Scientist: The target is ICEBs1 excisionase from Listeria: MFKDFLTIEDVGKVLGYGNSASQKAIADLNKELQAKGYRIVRGKINKKYFAERYFLNVSDIDKTISEVWENELQANA

The starting nanobody is: QWQLVESGGGLVQAGGSLRLSCTASGFTVSKYFMGWYRQTAGNEREWVAWIIGTGLTNYADSVKGRFTISRDNAKNTVYLQMNSLKPEDTAVYYCAASEAKLGRPLEPDYWGQGTPVTVSS

This is the structural model for those sequences.
Amino acid sequence: MFKDFLTIEDVGKVLGYGNSASQKAIADLNKELQAKGYRIVRGKINKKYFAERYFLNVSDIDKTISEVWENELQANA
Amino acid sequence: QWQLVESGGGLVQAGGSLRLSCTASGFTVSKYFMGWYRQTAGNEREWVAWIIGTGLTNYADSVKGRFTISRDNAKNTVYLQMNSLKPEDTAVYYCAASEAKLGRPLEPDYWGQGTPVTVSS
């Protein structure tokens, strides 16, 4: 479990959304967190909160957005 | 005009199995969070299982290991395979769909009429 936050791309991979729908999903969840008094990171969403709100398992999210991203960056270096 | 039509409910003895089906018209099941809820008399509807557009699934703790949700995109149909049924599983089972795009994840926007399941001891 390496990520605490999900990017727009990550959310799109998990939910099957395009960028606009993923941005809106993140913005809406962050609005909920701000209303509860939490600090947020713009353009990203806390992974545990995302999993809770979408009734998903964190392990499935981690698999979907896995180390392939990190391996791809290393391969291009 | 959307519609969700459940089928497959009935009477079964404890330890038995049933397969529920939910066929959608008016929208594509693979674009939605599709799921099953159940309700006993005098209680609120209880979430049972979801399948999302990418095929990920999740289950209520009370049914994990016994129930399996699946989807057939060609038939626009979602299934709930219920194994090792217990009398506690007796309920009206509802198919549900959620757009989840509106920032209200996992509150269903569409409901079927329900299919009753009775598990006798």
């Amino acid at each position: 479990m390496f990520k605490d936050f999900l990017t727009i791309e990550d959310v799109g991979k998990v939910l099957g959304y395009g960028n606009s729908a993923s941005q809106k999903a993140i913005a809406d969840l962050n609005k909920e967190l701000q209303a509860k008094g939490y600090r947020i990171v713009r353009g990203k969403i806390n992974k545990k909160y995302f999993a809770e709100r979408y009734f998903l398992n964190v392990s499935d999210i981690d698999k979907t957005i896995s180390e392939v991203w990190e391996n791809e960056l290393q391969a291009n270096a | 005009q959307w519609q969700l039509v459940e089928s497959g409910g009935g009477l079964v003895q404890a330890g038995g199995s049933l397969r529920l089906s939910c066929t959608a018209s008016g929208f594509t099941v693979s674009k939605y969070f599709m799921g099953w809820y159940r309700q006993t008399a005098g209680n609120e509807r209880e979430w049972v299982a979801w399948i999302i557009g990418t095929g990920l699934t999740n289950y209520a703790d009370s049914v994990k290991g016994r129930f399996t949700i699946s989807r057939d995109n060609a038939k626009n149909t979602v299934y709930l395979q219920m194994n090792s049924l217990k009398p506690e599983d007796t309920a009206v089972y509802y198919c549900a769909a959620s757009e989840a795009k509106l920032g209200r994840p996992l509150e269903p926007d569409y409901w079927g009429q329900g299919t009753p399941v009775t598990v006798s001891s």

Colleague: Every structure and binding effect here is a computer prediction, not a measurement.

Scientist: Numbering sequentially along each chain, the first trial gives the binder W50->I/A100->P/G103->A/L106->K. What happens?

Colleague: It comes out ahead in the prediction and becomes the template, the best design so far. In CDR3, K106 keeps leucine's contact with target F55, reaches target R53 and forms a salt bridge with target E52. I50 rests on F55 as tryptophan did, P100 retains the backbone hydrogen bond to target Y17, and A103 grazes target Y54. Binder T54 stops packing against target V14. The salt bridge may help, but no replacement is tested alone.

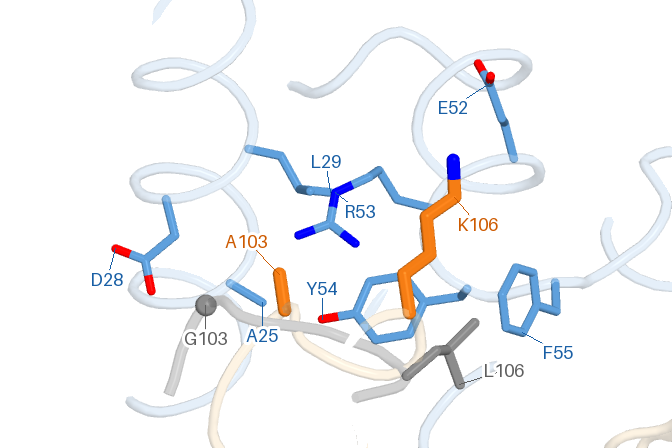
L106->K/G103->A near target E52, R53, Y54 and F55, with old side chains gray, new ones orange and target residues blue. Only one of the repeated predictions is pictured each time, with dashes for its possible hydrogen bonds; the text follows the consensus of the predictions, so the two can differ.

Scientist: What about T54->R/S98->L/K101->Y/A103->G?

Colleague: Computed binding goes down sharply, and no reliable complex emerges. In the template, T54 hydrogen-bonds to the backbone of target V14 and lies against target L15, while the other replaced residues make little or no contact. A long arginine may fit poorly in threonine's place.

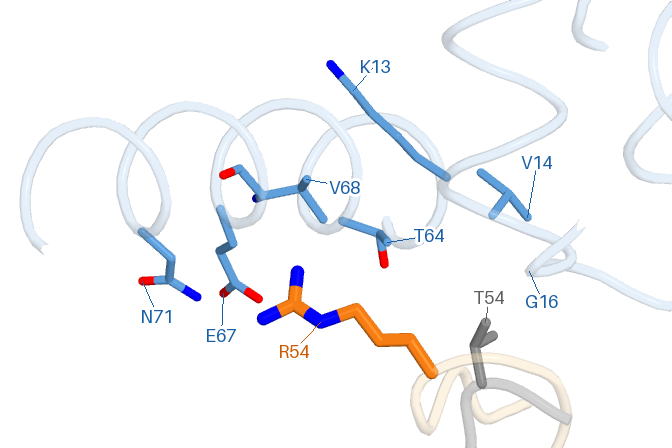
T54->R beside target K13, V14 and G16.

Scientist: And reverting with I50->W/A103->G?

Colleague: The predicted effect is negative. The binder's placement is uncertain, so I can't tell what becomes of I50's contact with target F55 or A103's light touch on target Y54. At least one of these two binder residues seems useful.

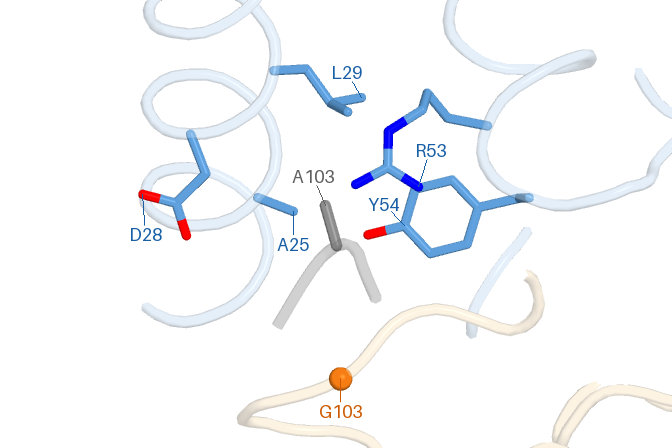
A103->G, overlaid on the earlier design's pose, near target A25, D28, L29 and Y54.

Scientist: How does N58->M/K106->Y fare?

Colleague: It comes out far behind in the prediction, without a dependable pose. Binder N58 hydrogen-bonds to target N57 and the backbone of target F55, which methionine's side chain cannot reproduce. Tyrosine also lacks the charge for K106's salt bridge to target E52. Either loss could matter.

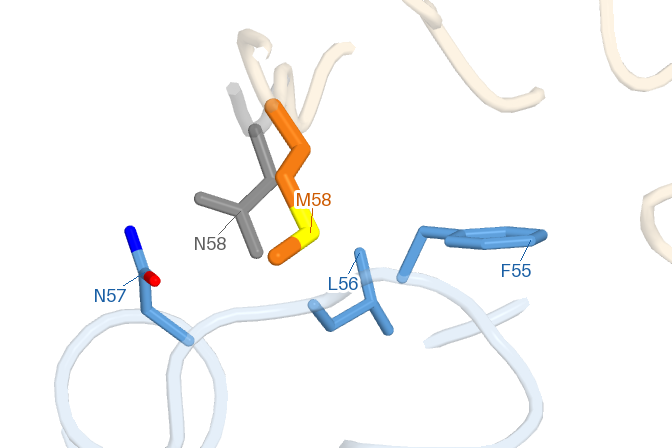
N58->M beside target F55, L56 and N57.

Scientist: Suppose the pair is F33->N/K106->Y.

Colleague: Computed binding goes down, and the arrangement is again unclear. Besides losing lysine's charge, the binder gives up the F33 ring that sits against target L15, Y17 and Y54. Since both trials share K106->Y, the smaller drop here suggests that F33->N costs less than N58->M.

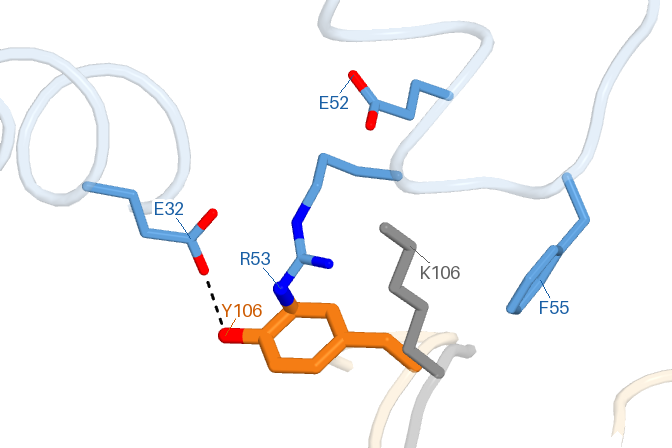
K106->Y near target E32, E52, R53 and F55.

Scientist: What does L102->S/K106->D do?

Colleague: The predicted effect is strongly positive, making this the template. D106 trades the salt bridge with target E52 for one with target R53, still touching target F55. S102 loses leucine's contact with target K24, while binder K101 settles against target Y17 and A21. Binder F33 leaves Y17, and N58 now packs against target N57 instead of hydrogen-bonding to it. Pairing with R53 may suit this loop better, though serine could also contribute.

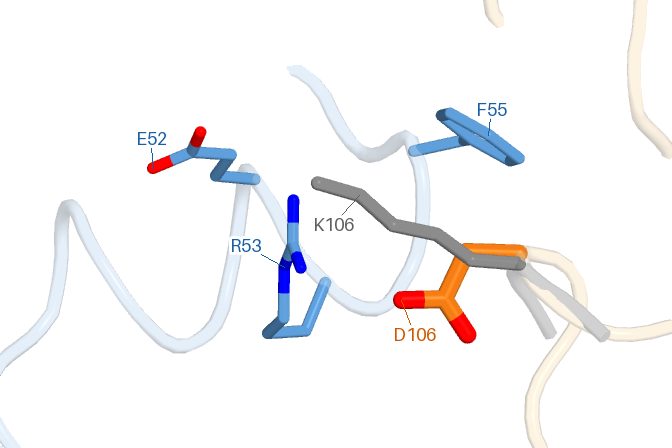
K106->D beside target E52, R53 and F55.

Scientist: Where does V29->I/S98->A land?

Colleague: Ahead in the prediction, so both replacements join the template. Neither position, in CDR1 and CDR3 respectively, has a consistent target contact before or after, so the contacts don't explain the gain.

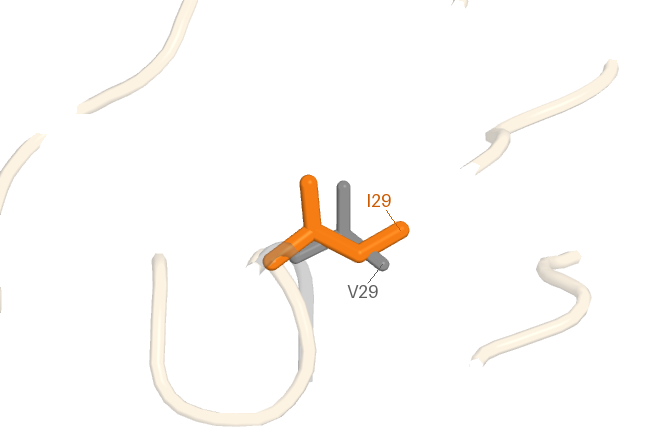
V29->I, with no target residue close enough to draw.

Scientist: How about F33->L/N58->D/K101->F/D106->P?

Colleague: Computed binding falls steeply, leaving no trustworthy pose. Proline cannot keep D106's salt bridge to target R53, and aspartate lacks N58's side-chain hydrogen-bond donor. Also at stake are F33's packing against target L15 and Y54, and K101's contacts with target Y17 and A21. The causes can't be separated.

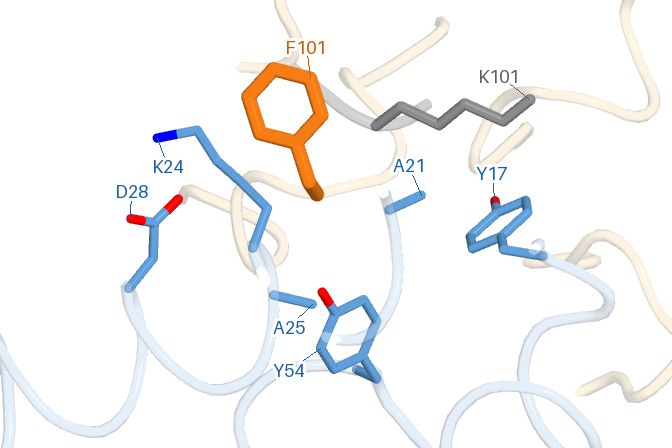
K101->F near target Y17, A21 and K24.

Scientist: And the charged replacements F33->R/K101->E?

Colleague: The predicted effect is strongly negative. R33 keeps target Y54 but loses target L15. E101 keeps target A21 but loses both packing and a backbone hydrogen bond to target Y17. Binder I52, T54 and P100 gain contacts, yet R104 stops packing against target L29 and Y54, and P105 against target F55. The new charges may disturb how CDR3 sits.

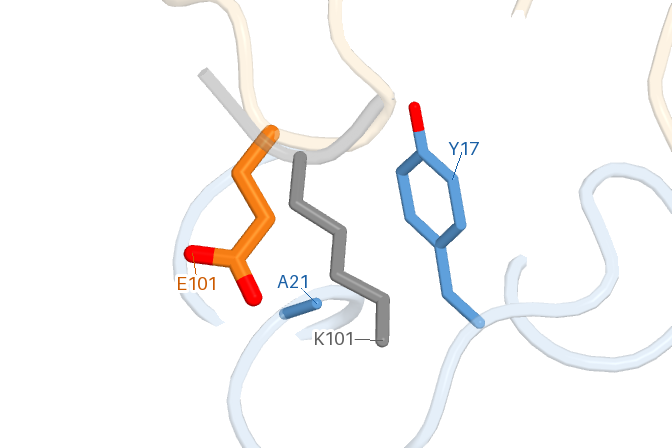
K101->E beside target Y17 and A21.

Scientist: What comes of I29->V/I50->W/I52->V/A103->G?

Colleague: It finishes far behind in the prediction. Binder I52 packs against target L56, whereas the shorter valine only brushes it and target V14. Binder R104 loses target L29, although T54 regains packing with V14. W50 still meets target F55, G103 makes only faint contacts, and V29 has no steady one. Looser packing is a plausible cause, but the reversions may matter too.

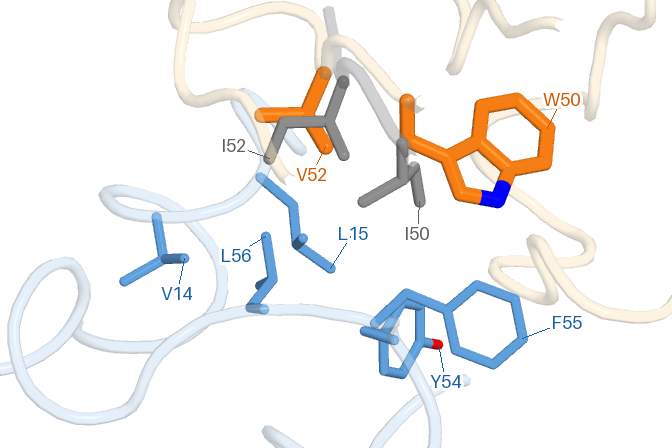
I52->V/I50->W near target V14, L15, F55 and L56.

Scientist: What happens with F33->D/P100->M?

Colleague: Computed binding is about unchanged, and the template stays. D33 gives up the ring's packing against target L15 and Y54 and merely skims target Y17, while M100 lies against Y17 as proline did. So F33 appears dispensable here, unless methionine compensates for its loss.

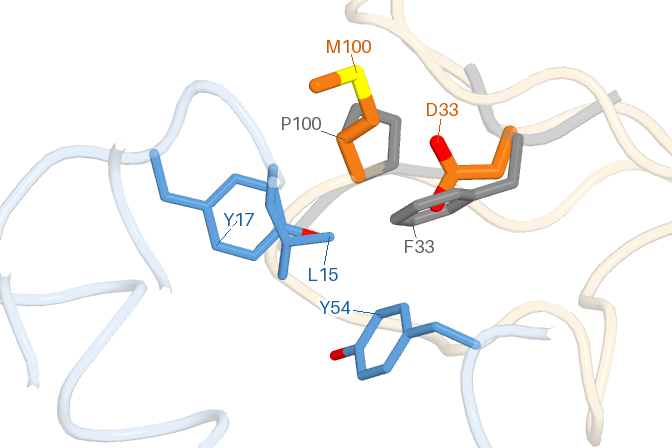
F33->D/P100->M with target L15, Y17 and Y54.

Scientist: And two isoleucines, L56->I/P100->I?

Colleague: The predicted effect is large and negative. Binder L56 only grazes target V14, L56, D60 and T64, whereas I56 packs against D60. I100 keeps the packing with target Y17 and adds a backbone hydrogen bond. These contacts don't account for the drop.

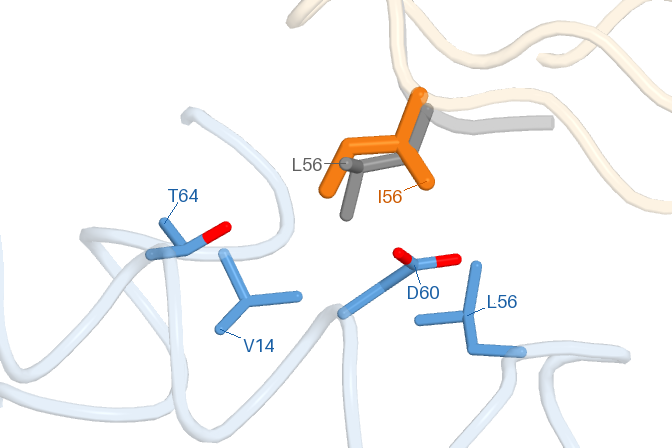
Binder L56->I near target V14, L56, D60 and T64.

Scientist: How does F33->M/P105->V compare?

Colleague: It comes out far behind in the prediction, with no clear placement. Binder P105 nestles against target Y54 and F55, and its ring restricts the backbone. Because F33's packing was lost earlier without a net cost, I suspect the proline replacement, though this trial doesn't isolate it.

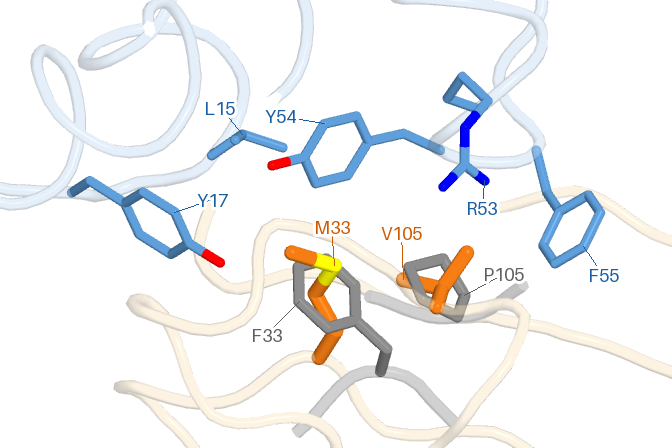
F33->M/P105->V near target L15, Y17, Y54 and F55.

Scientist: What about T54->Y/L56->H in CDR2?

Colleague: Computed binding goes down a long way, and the new contacts can't be read reliably. Tyrosine may be too bulky where T54 meets target L15 and the V14 backbone. Histidine also puts a polar ring in place of a lightly contacting leucine, which could add to the cost.

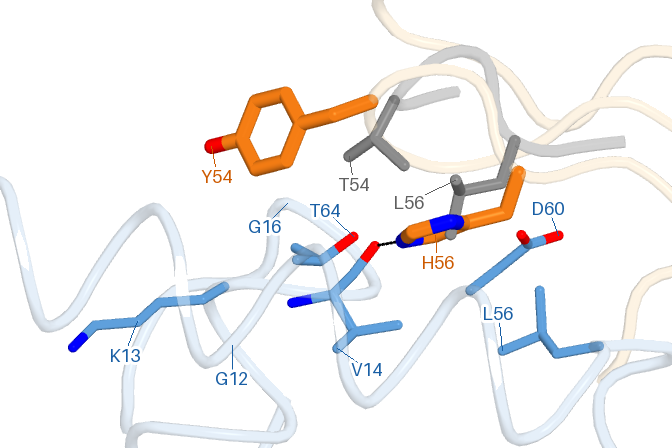
Binder T54->Y/L56->H near target K13, V14, L56 and D60.

Scientist: And L56->I/D106->N?

Colleague: This falls far behind in the prediction, its pose unresolved. Asparagine is about aspartate's size but neutral, so it cannot form the salt bridge to target R53. However, binder L56->I also appeared in an earlier large drop, so charge may not be the whole explanation.

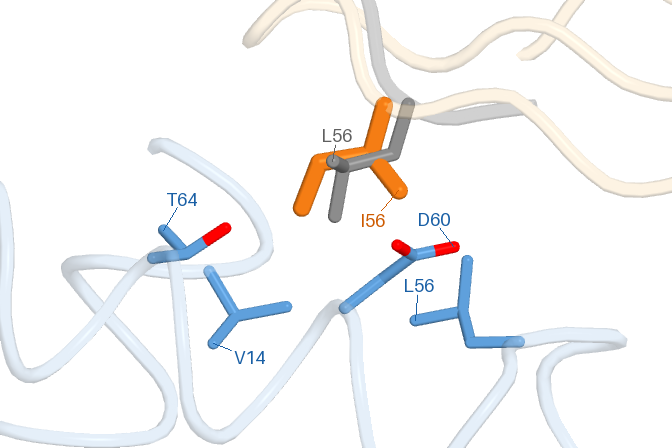
Binder L56->I with target V14, L56, D60 and T64.

Scientist: What does T54->I/N58->S give?

Colleague: A strongly negative predicted effect, with no convincing complex. Isoleucine lacks threonine's hydroxyl, and serine is shorter than asparagine, so the hydrogen bonds to the backbone of target V14 and F55 may both be lost.

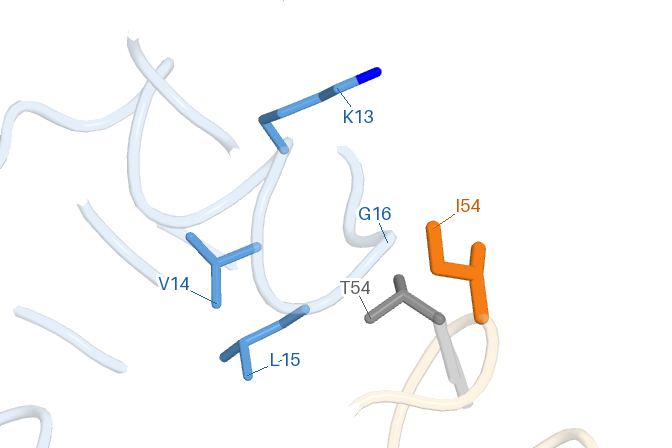
T54->I, overlaid on the earlier design's pose, beside target K13, V14, L15 and G16.

Scientist: Which design is best overall?

Colleague: The template carrying V29->I/W50->I/S98->A/A100->P/L102->S/G103->A/L106->D. It comes out far ahead of the start in the prediction, with a confidently modelled interface: QWQLVESGGGLVQAGGSLRLSCTASGFTISKYFMGWYRQTAGNEREWVAIIIGTGLTNYADSVKGRFTISRDNAKNTVYLQMNSLKPEDTAVYYCAAAEPKSARPDEPDYWGQGTPVTVSS

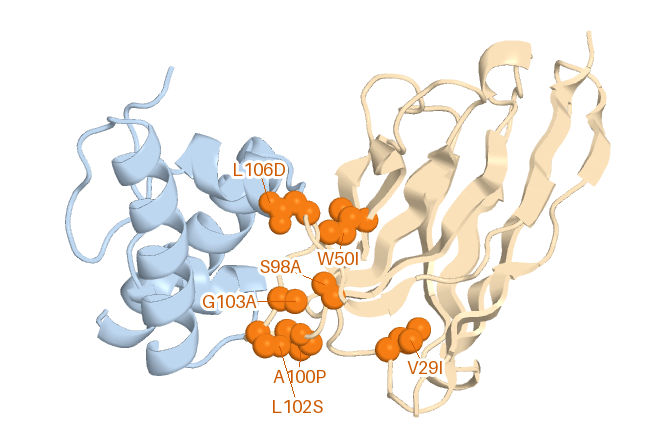
The final complex, with the target pale blue, the binder pale orange and side chains that differ from the start as orange spheres.

Scientist: So what does this target want from a binder?

Colleague: The predictions favor nonpolar packing around target F55, supplied by binder W47, I50 and P105, with I52 against target L56. Alongside that, they favor compact polar side chains that reach the target's backbone: binder T54 to target V14, and binder N58 to target F55.

In CDR3, the favored design pairs an acidic D106 with target R53 and a basic R104 with target E32. R104 also lies against target L29 and Y54, while binder P100 and K101 cover target Y17. Small residues at binder positions 98, 102 and 103, and isoleucine at 29, accompany the predicted gains despite little direct contact. Binder F33 covers target L15 and Y54, but may be replaceable.

The predictions argue against bulky residues at binder position 54, replacing N58 or P105, shortening I52, removing D106's charge, putting isoleucine or histidine at binder position 56, and combining R33 with E101. Every trial combines replacements, so these single-position preferences remain inferences.